# Designing a minibinder against a bacterial DUF1585 domain-containing protein

Target sequence: MDDTELKGVEGLRDYLTQQRKDDFLRQFCKKLLGYALGREVQLSDKPLIDEMIQGLKENQYQVNDAIIRIVTSKQFRYIRGRDLIVQD

Starting binder: MSDYIKELIEKLAEALAEAPEPGSPSARFVIEELREFIREVGRESPEEAFLKFLLIILEIIGVADEEDVSFSEEFWKYAFEIMDYFEENS

The structures and effects described here came from computational prediction, and no binding was measured.

## Leu54Tyr, Ile57Thr, Phe80Ala

The starting binder served as the template. Its Leu54 lay against target Phe24, Phe28 and Lys31, its Ile57 against Phe24, and its Phe80 against Arg20, Asp23 and Phe24. These swaps were predicted to diminish binding sharply. No reliable pose emerged, perhaps because all three altered the hydrophobic cover over target Phe24.

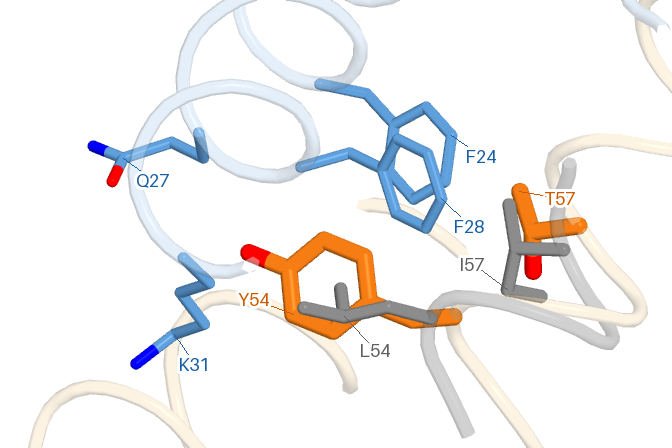
Leu54Tyr and Ile57Thr near target Phe24, Phe28 and Lys31, with old side chains gray, new ones orange and target residues blue. These views use one predicted model apiece and draw its polar contacts as dashes; only those that persist from model to model count as bonds in the text.

## Leu51Met, Leu58Asp, Glu87Leu

Binder Leu51 touched target Tyr35, Leu58 sat among target Phe24, Phe28, Leu56, Tyr61 and Val63, and Glu87 had no consistent partner. The variant was far inferior by the score and could not be placed confidently. Burying a charged aspartate among hydrophobic side chains was a likely cost.

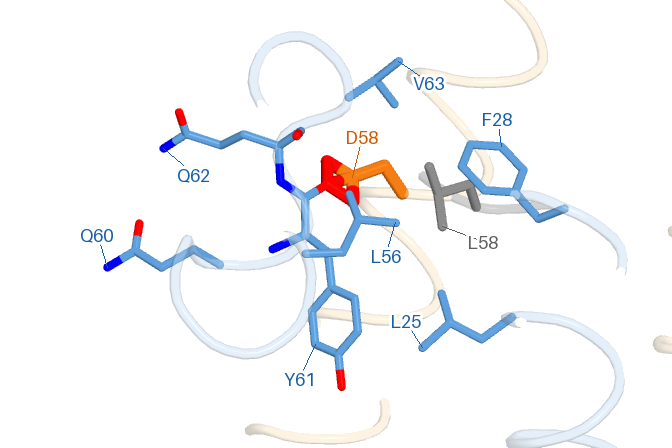
Leu58Asp near target Phe28, Leu56, Tyr61 and Val63.

## Glu47Arg, Leu54His, Glu73Arg

Binder Leu54 covered target Phe24, Phe28 and Lys31, while Glu47 grazed target Tyr35 and Glu73 grazed target Leu16. In silico, the variant underperformed badly. Both arginines made only glancing contact. His54 kept the phenylalanines but lost Lys31, and binder Met83 left target Gln27. A polar ring may suit this greasy surface poorly.

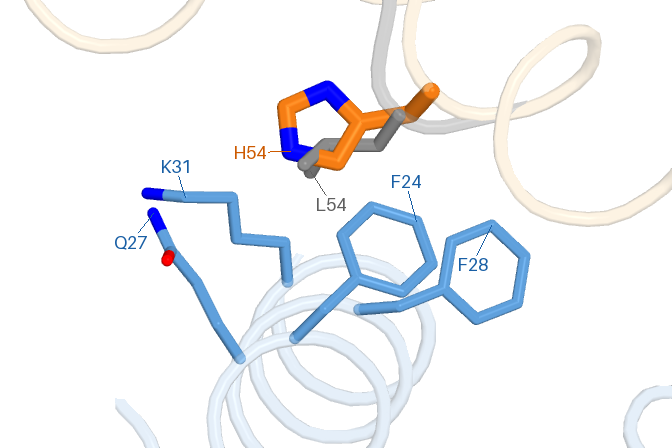
Leu54His near target Phe24, Phe28 and Lys31.

## Met1Ser, Ser45Thr, Pro46Ile

Binder Met1 and Ser45, in loops, and Pro46, in helix 3, had no lasting target contact. This variant outperformed the template in silico and replaced it. The new residues also lacked steady partners, so contacts did not explain the gain.

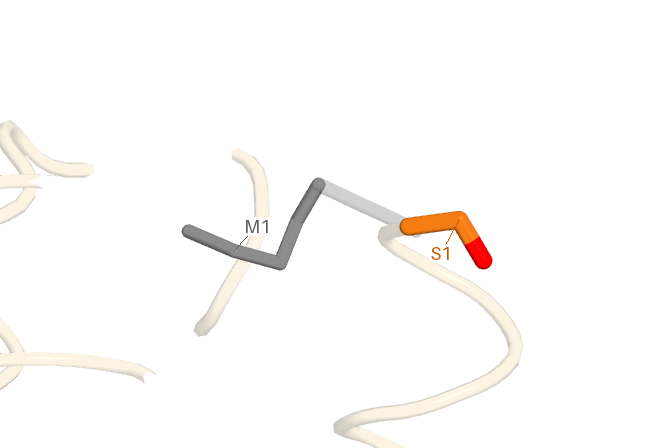
Met1Ser, with the old binder overlaid on the new pose and no target residue close enough to draw.

## Ala15Gly, Ile57Val, Gly62Asn

Binder Ala15 lay off the interface, Ile57 met target Phe24, and Gly62 brushed target Gln60 and Tyr61. The swaps were predicted to diminish binding. Val57 still reached Phe24 and Asn62 settled against Tyr61, but binder Leu58 lost Phe24. Looser packing, or a flexible glycine in helix 1, may have contributed.

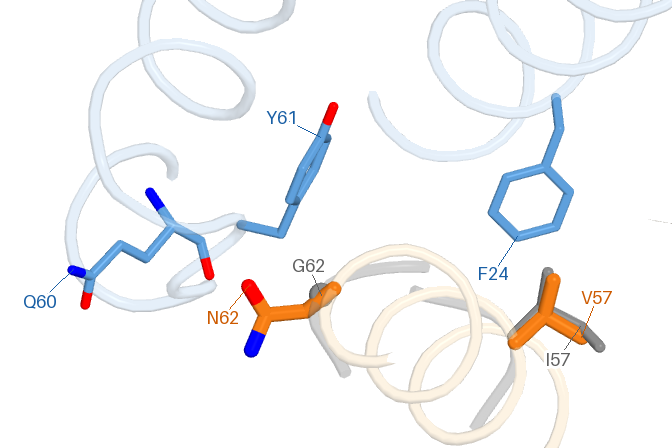
Gly62Asn and Ile57Val near target Phe24, Gln60 and Tyr61.

## Leu51Met, Gly62Ile, Phe80Glu

In the template, Leu51 met target Tyr35, Gly62 skimmed target Gln60 and Tyr61, and Phe80 rested on target Arg20, Asp23 and Phe24. The result was much inferior by the score, with no dependable pose. Glutamate at 80 would remove an aromatic surface and bring negative charge near Asp23, both plausible penalties.

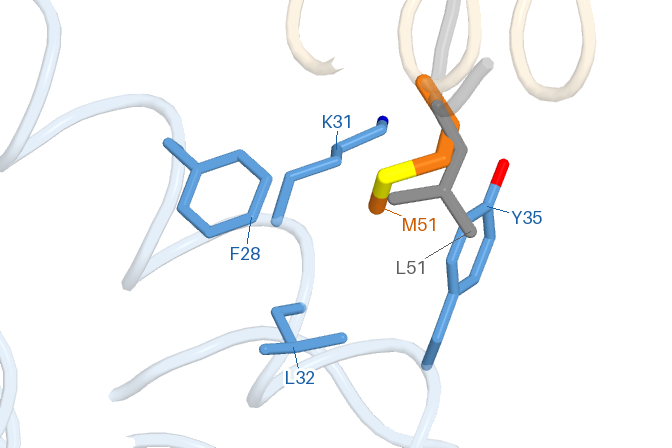
Leu51Met near target Phe28, Lys31, Leu32 and Tyr35.

## Asp65Leu, Phe71Leu, Glu73Pro

Binder Asp65 leaned on target Tyr61, Phe71 just reached target Thr17, and Glu73 had no steady partner. A steep drop in binding was predicted, and the pose was uncertain. Proline could have disturbed helix 4, while leucine removed a negative charge near target Lys21.

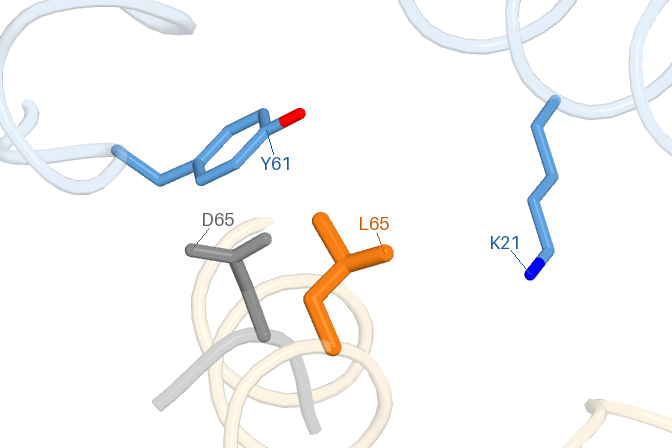
Asp65Leu near target Lys21 and Tyr61.

## Leu58Phe, Glu73Arg, Glu87Met

Binder Leu58 occupied the hydrophobic pocket around target Phe28 and Val63, Glu73 lacked a regular contact, and Glu87 grazed target Gln27. The variant underperformed heavily in silico, yielding no credible complex. Phenylalanine is hydrophobic, but its rigid ring may not have fitted the pocket.

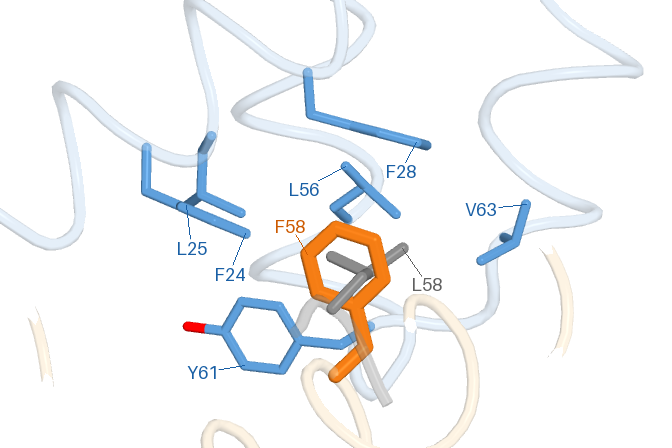
Leu58Phe near target Phe24, Phe28, Leu56, Tyr61 and Val63.

## Leu51Phe, Phe71Ala, Phe80Leu

The template's Leu51 touched target Tyr35, Phe71 brushed target Thr17, and Phe80 covered target Arg20, Asp23 and Phe24. By the score, this variant was far inferior. The binder shifted: Phe51 met target Leu32 instead, Ala71 still skimmed Thr17, Leu80 held no steady contact, and binder Leu58 lost Phe24. Hydrophobicity alone seemed insufficient to preserve the fit.

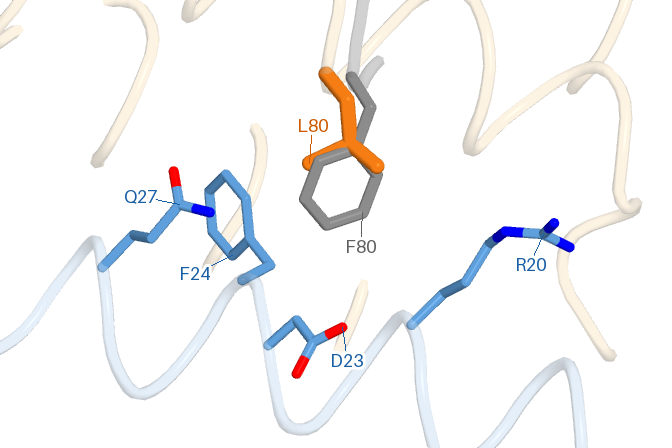
Phe80Leu near target Arg20, Asp23, Phe24 and Gln27.

## Leu55Gln, Ile57Leu, Glu73Lys

Binder Leu55 lay on target Phe28 and Val63, Ile57 lay on target Phe24, and Glu73 had no fixed partner. The swaps were predicted to diminish binding greatly, and no trustworthy pose was found. Glutamine's amide would have had few hydrogen-bond partners on that nonpolar patch.

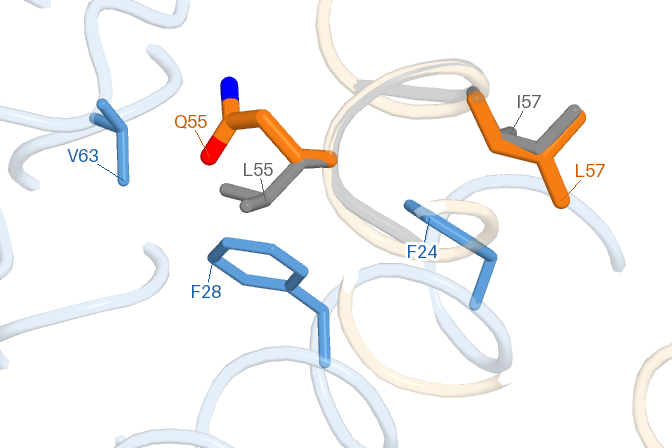
Leu55Gln and Ile57Leu, overlaid on the template's pose, near target Phe24, Phe28 and Val63.

## Leu58Phe, Phe71Tyr, Phe80Val

Binder Leu58 filled the target's pocket, Phe71 grazed target Thr17, and Phe80 lay over target Arg20, Asp23 and Phe24. This combination underperformed severely in silico, without a convincing pose. It may have crowded the pocket at 58 while leaving a gap at 80.

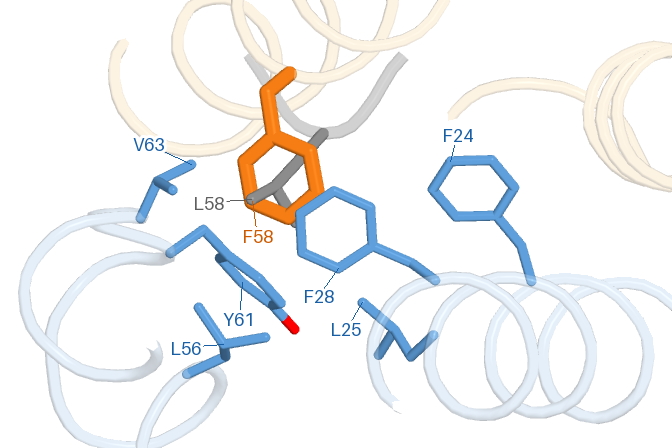
Leu58Phe amid target Phe24, Leu25, Phe28, Leu56, Tyr61 and Val63.

## Leu58Ile, Ile61Gln, Glu73Val

Beside the binder's pocket-filling Leu58, its Ile61 touched target Phe24 and Tyr61, whereas Glu73 made no stable contact. The variant proved greatly inferior by the score, its placement unresolved. Isoleucine branches closer to the backbone than leucine and may have fitted differently, while glutamine put a polar group between aromatic rings.

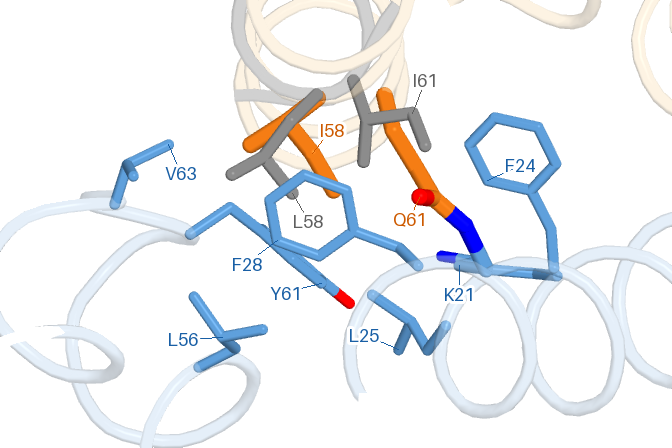
Leu58Ile and Ile61Gln near target Lys21, Phe24, Phe28 and Tyr61.

## Val41Leu, Asp65Glu, Phe71Leu

Binder Val41 had no steady target contact, Asp65 rested on target Tyr61, and Phe71 brushed target Thr17. The swaps were predicted to boost binding, and the variant became the template. Glu65 kept Tyr61 and added a salt bridge to target Lys21, probably through its longer reach. Leu41 and Leu71 gained no contacts, though their share of the benefit could not be separated.

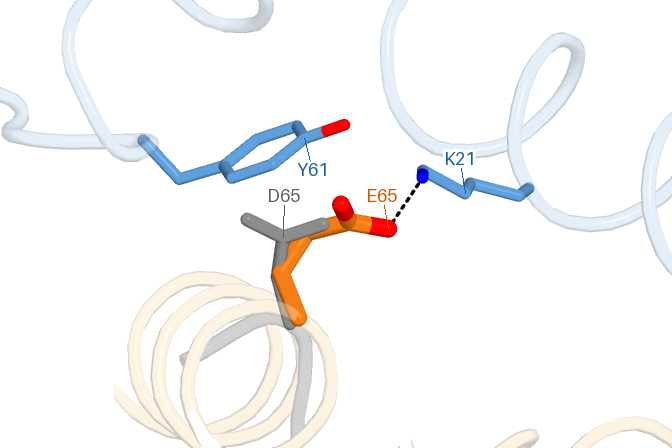
Asp65Glu near target Lys21 and Tyr61.

## Leu54Ser, Glu87Asp, Ser90Asp

Binder Leu54 spanned target Phe24, Phe28 and Lys31, Glu87 skimmed target Gln27, and Ser90 had no regular partner. The variant underperformed in silico. Both aspartates formed salt bridges with Lys31, Asp87 hydrogen-bonded to Gln27, and Asp90 touched target Tyr35. However, Ser54 kept only Phe28, and binder Leu51, Leu55 and Leu58 lost target Tyr35, Phe28 and Leu56, respectively. The new contacts apparently did not make up for the lost hydrophobic packing.

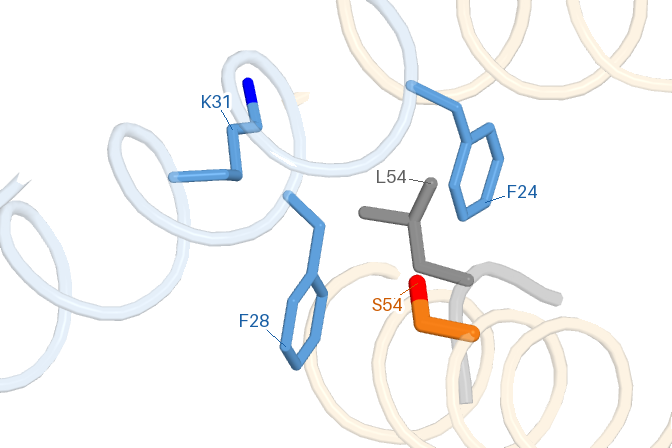
Leu54Ser near target Phe24, Phe28 and Lys31.

## Glu47Trp, Leu58Met, Met83Gln

In this template, Glu47 formed a salt bridge with target Lys31, Leu58 sat in the pocket, and Met83 touched target Phe24 and Gln27. The swaps were predicted to diminish binding substantially. Trp47 lay on Lys31 and Tyr35 without the bridge, Met58 gained target Leu25 but lost Leu56 and Tyr61, and Gln83 kept only Phe24. Binder Glu73 gained a salt bridge to target Arg20, but binder Leu54, Leu55 and Ile61 all lost contacts, suggesting a poorer central fit.

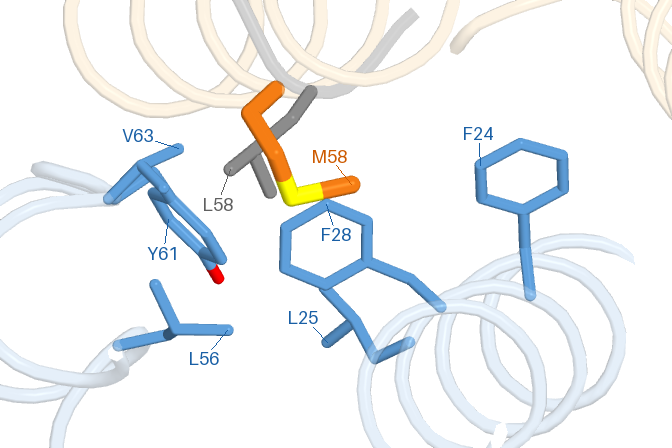
Leu58Met near target Phe24, Leu25, Phe28, Leu56, Tyr61 and Val63.

## Leu51Ala, Leu54Phe, Glu73Asp

Binder Leu51 met target Tyr35, Leu54 met target Phe24, Phe28 and Lys31, and Glu73 now rested on target Arg13. The score ranked this variant far inferior. Ala51 lost its contact and Asp73 only grazed the target. Phe54 retained leucine's partners and binder Phe53 gained Phe24, but binder Leu55 lost Phe28 and Ile61 lost Phe24. The larger ring may have propped its neighbors away.

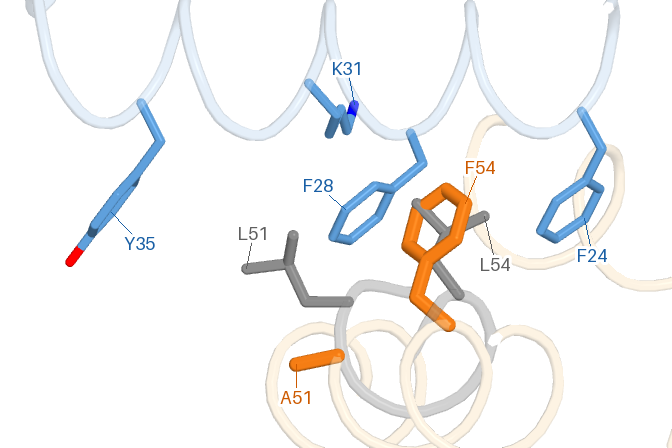
Leu54Phe and Leu51Ala near target Phe24, Phe28, Lys31 and Tyr35.

## Glu47Trp, Leu58Gly, Met83Tyr

Binder Glu47 paired with target Lys31, Leu58 filled the pocket, and Met83 lay against target Phe24 and Gln27. The variant underperformed by a wide margin in silico and had no reliable pose. Glycine would empty the pocket and could weaken helix 3, while tryptophan could not keep the salt bridge.

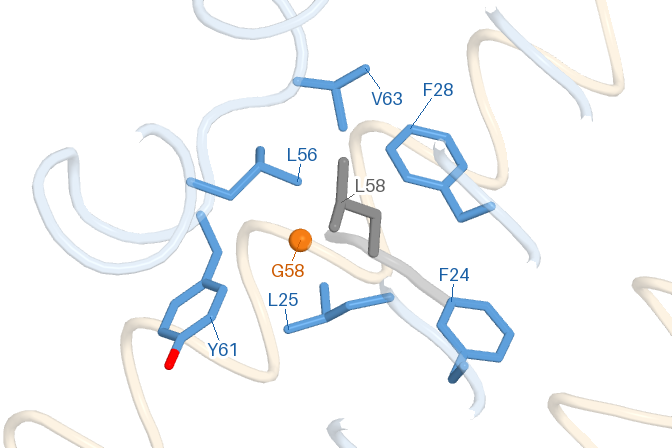
Leu58Gly near target Phe24, Phe28, Leu56, Tyr61 and Val63.

## Leu54Lys, Glu65Ile, Glu87Asp

Binder Leu54 covered target Phe24, Phe28 and Lys31, Glu65 engaged target Lys21 and Tyr61, and Glu87 brushed target Gln27. These swaps were predicted to diminish binding strongly, leaving the pose in doubt. Lys54 would bring positive charge beside Lys31, and isoleucine could not pair with Lys21.

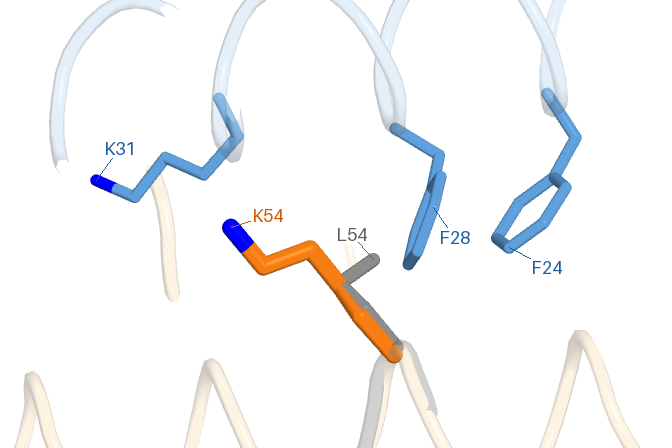
Leu54Lys, overlaid on the template's pose, near target Phe24, Phe28 and Lys31.

## Ile57Lys, Glu65Leu, Phe80Thr

Binder Ile57 and Phe80 both touched target Phe24, with Phe80 also on Arg20 and Asp23, while Glu65 met target Lys21 and Tyr61. The variant was far inferior by the score, with no secure placement. It probably suffered from losing both hydrophobic cover and a salt bridge.

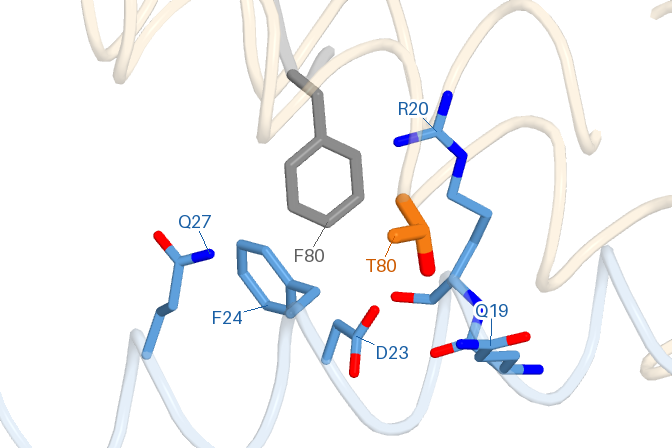
Phe80Thr, overlaid on the template's pose, near target Arg20, Asp23 and Phe24.

## What the predictions favor

The best design carried Met1Ser, Val41Leu, Ser45Thr, Pro46Ile, Asp65Glu and Phe71Leu. It outperformed the starting binder in silico, with a confidently predicted interface.

Final binder: SSDYIKELIEKLAEALAEAPEPGSPSARFVIEELREFIRELGRETIEEAFLKFLLIILEIIGVAEEEDVSLSEEFWKYAFEIMDYFEENS

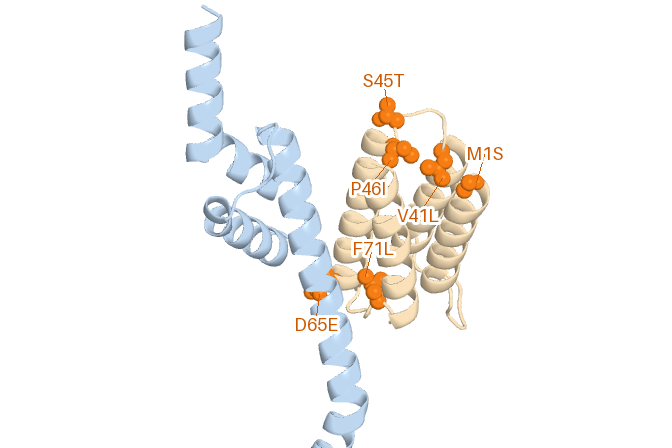
The final complex, with the target pale blue, the binder pale orange and side chains that differ from the start as orange spheres.

The predictions favored a closely fitted hydrophobic face over target Phe24 and Phe28. On binder helix 3, that meant leucine at 54, 55 and 58 and isoleucine at 57 and 61, with Leu51 on target Tyr35 and Phe50 on target Lys31. On helix 4, the large side chains of Trp76, Phe80 and Met83 covered Phe24 and its neighbors, although Trp76, like Phe50, was never swapped. At the edges, the favored design set Glu65 against target Lys21 and Glu47 against target Lys31.

Because swaps came in groups, the preference at any one position remained an inference. The predictions argued against polar or charged residues in the hydrophobic center, aromatic rings at 54 or 58, smaller side chains at 80, nonpolar residues at 65, and peripheral salt bridges gained at the expense of central packing.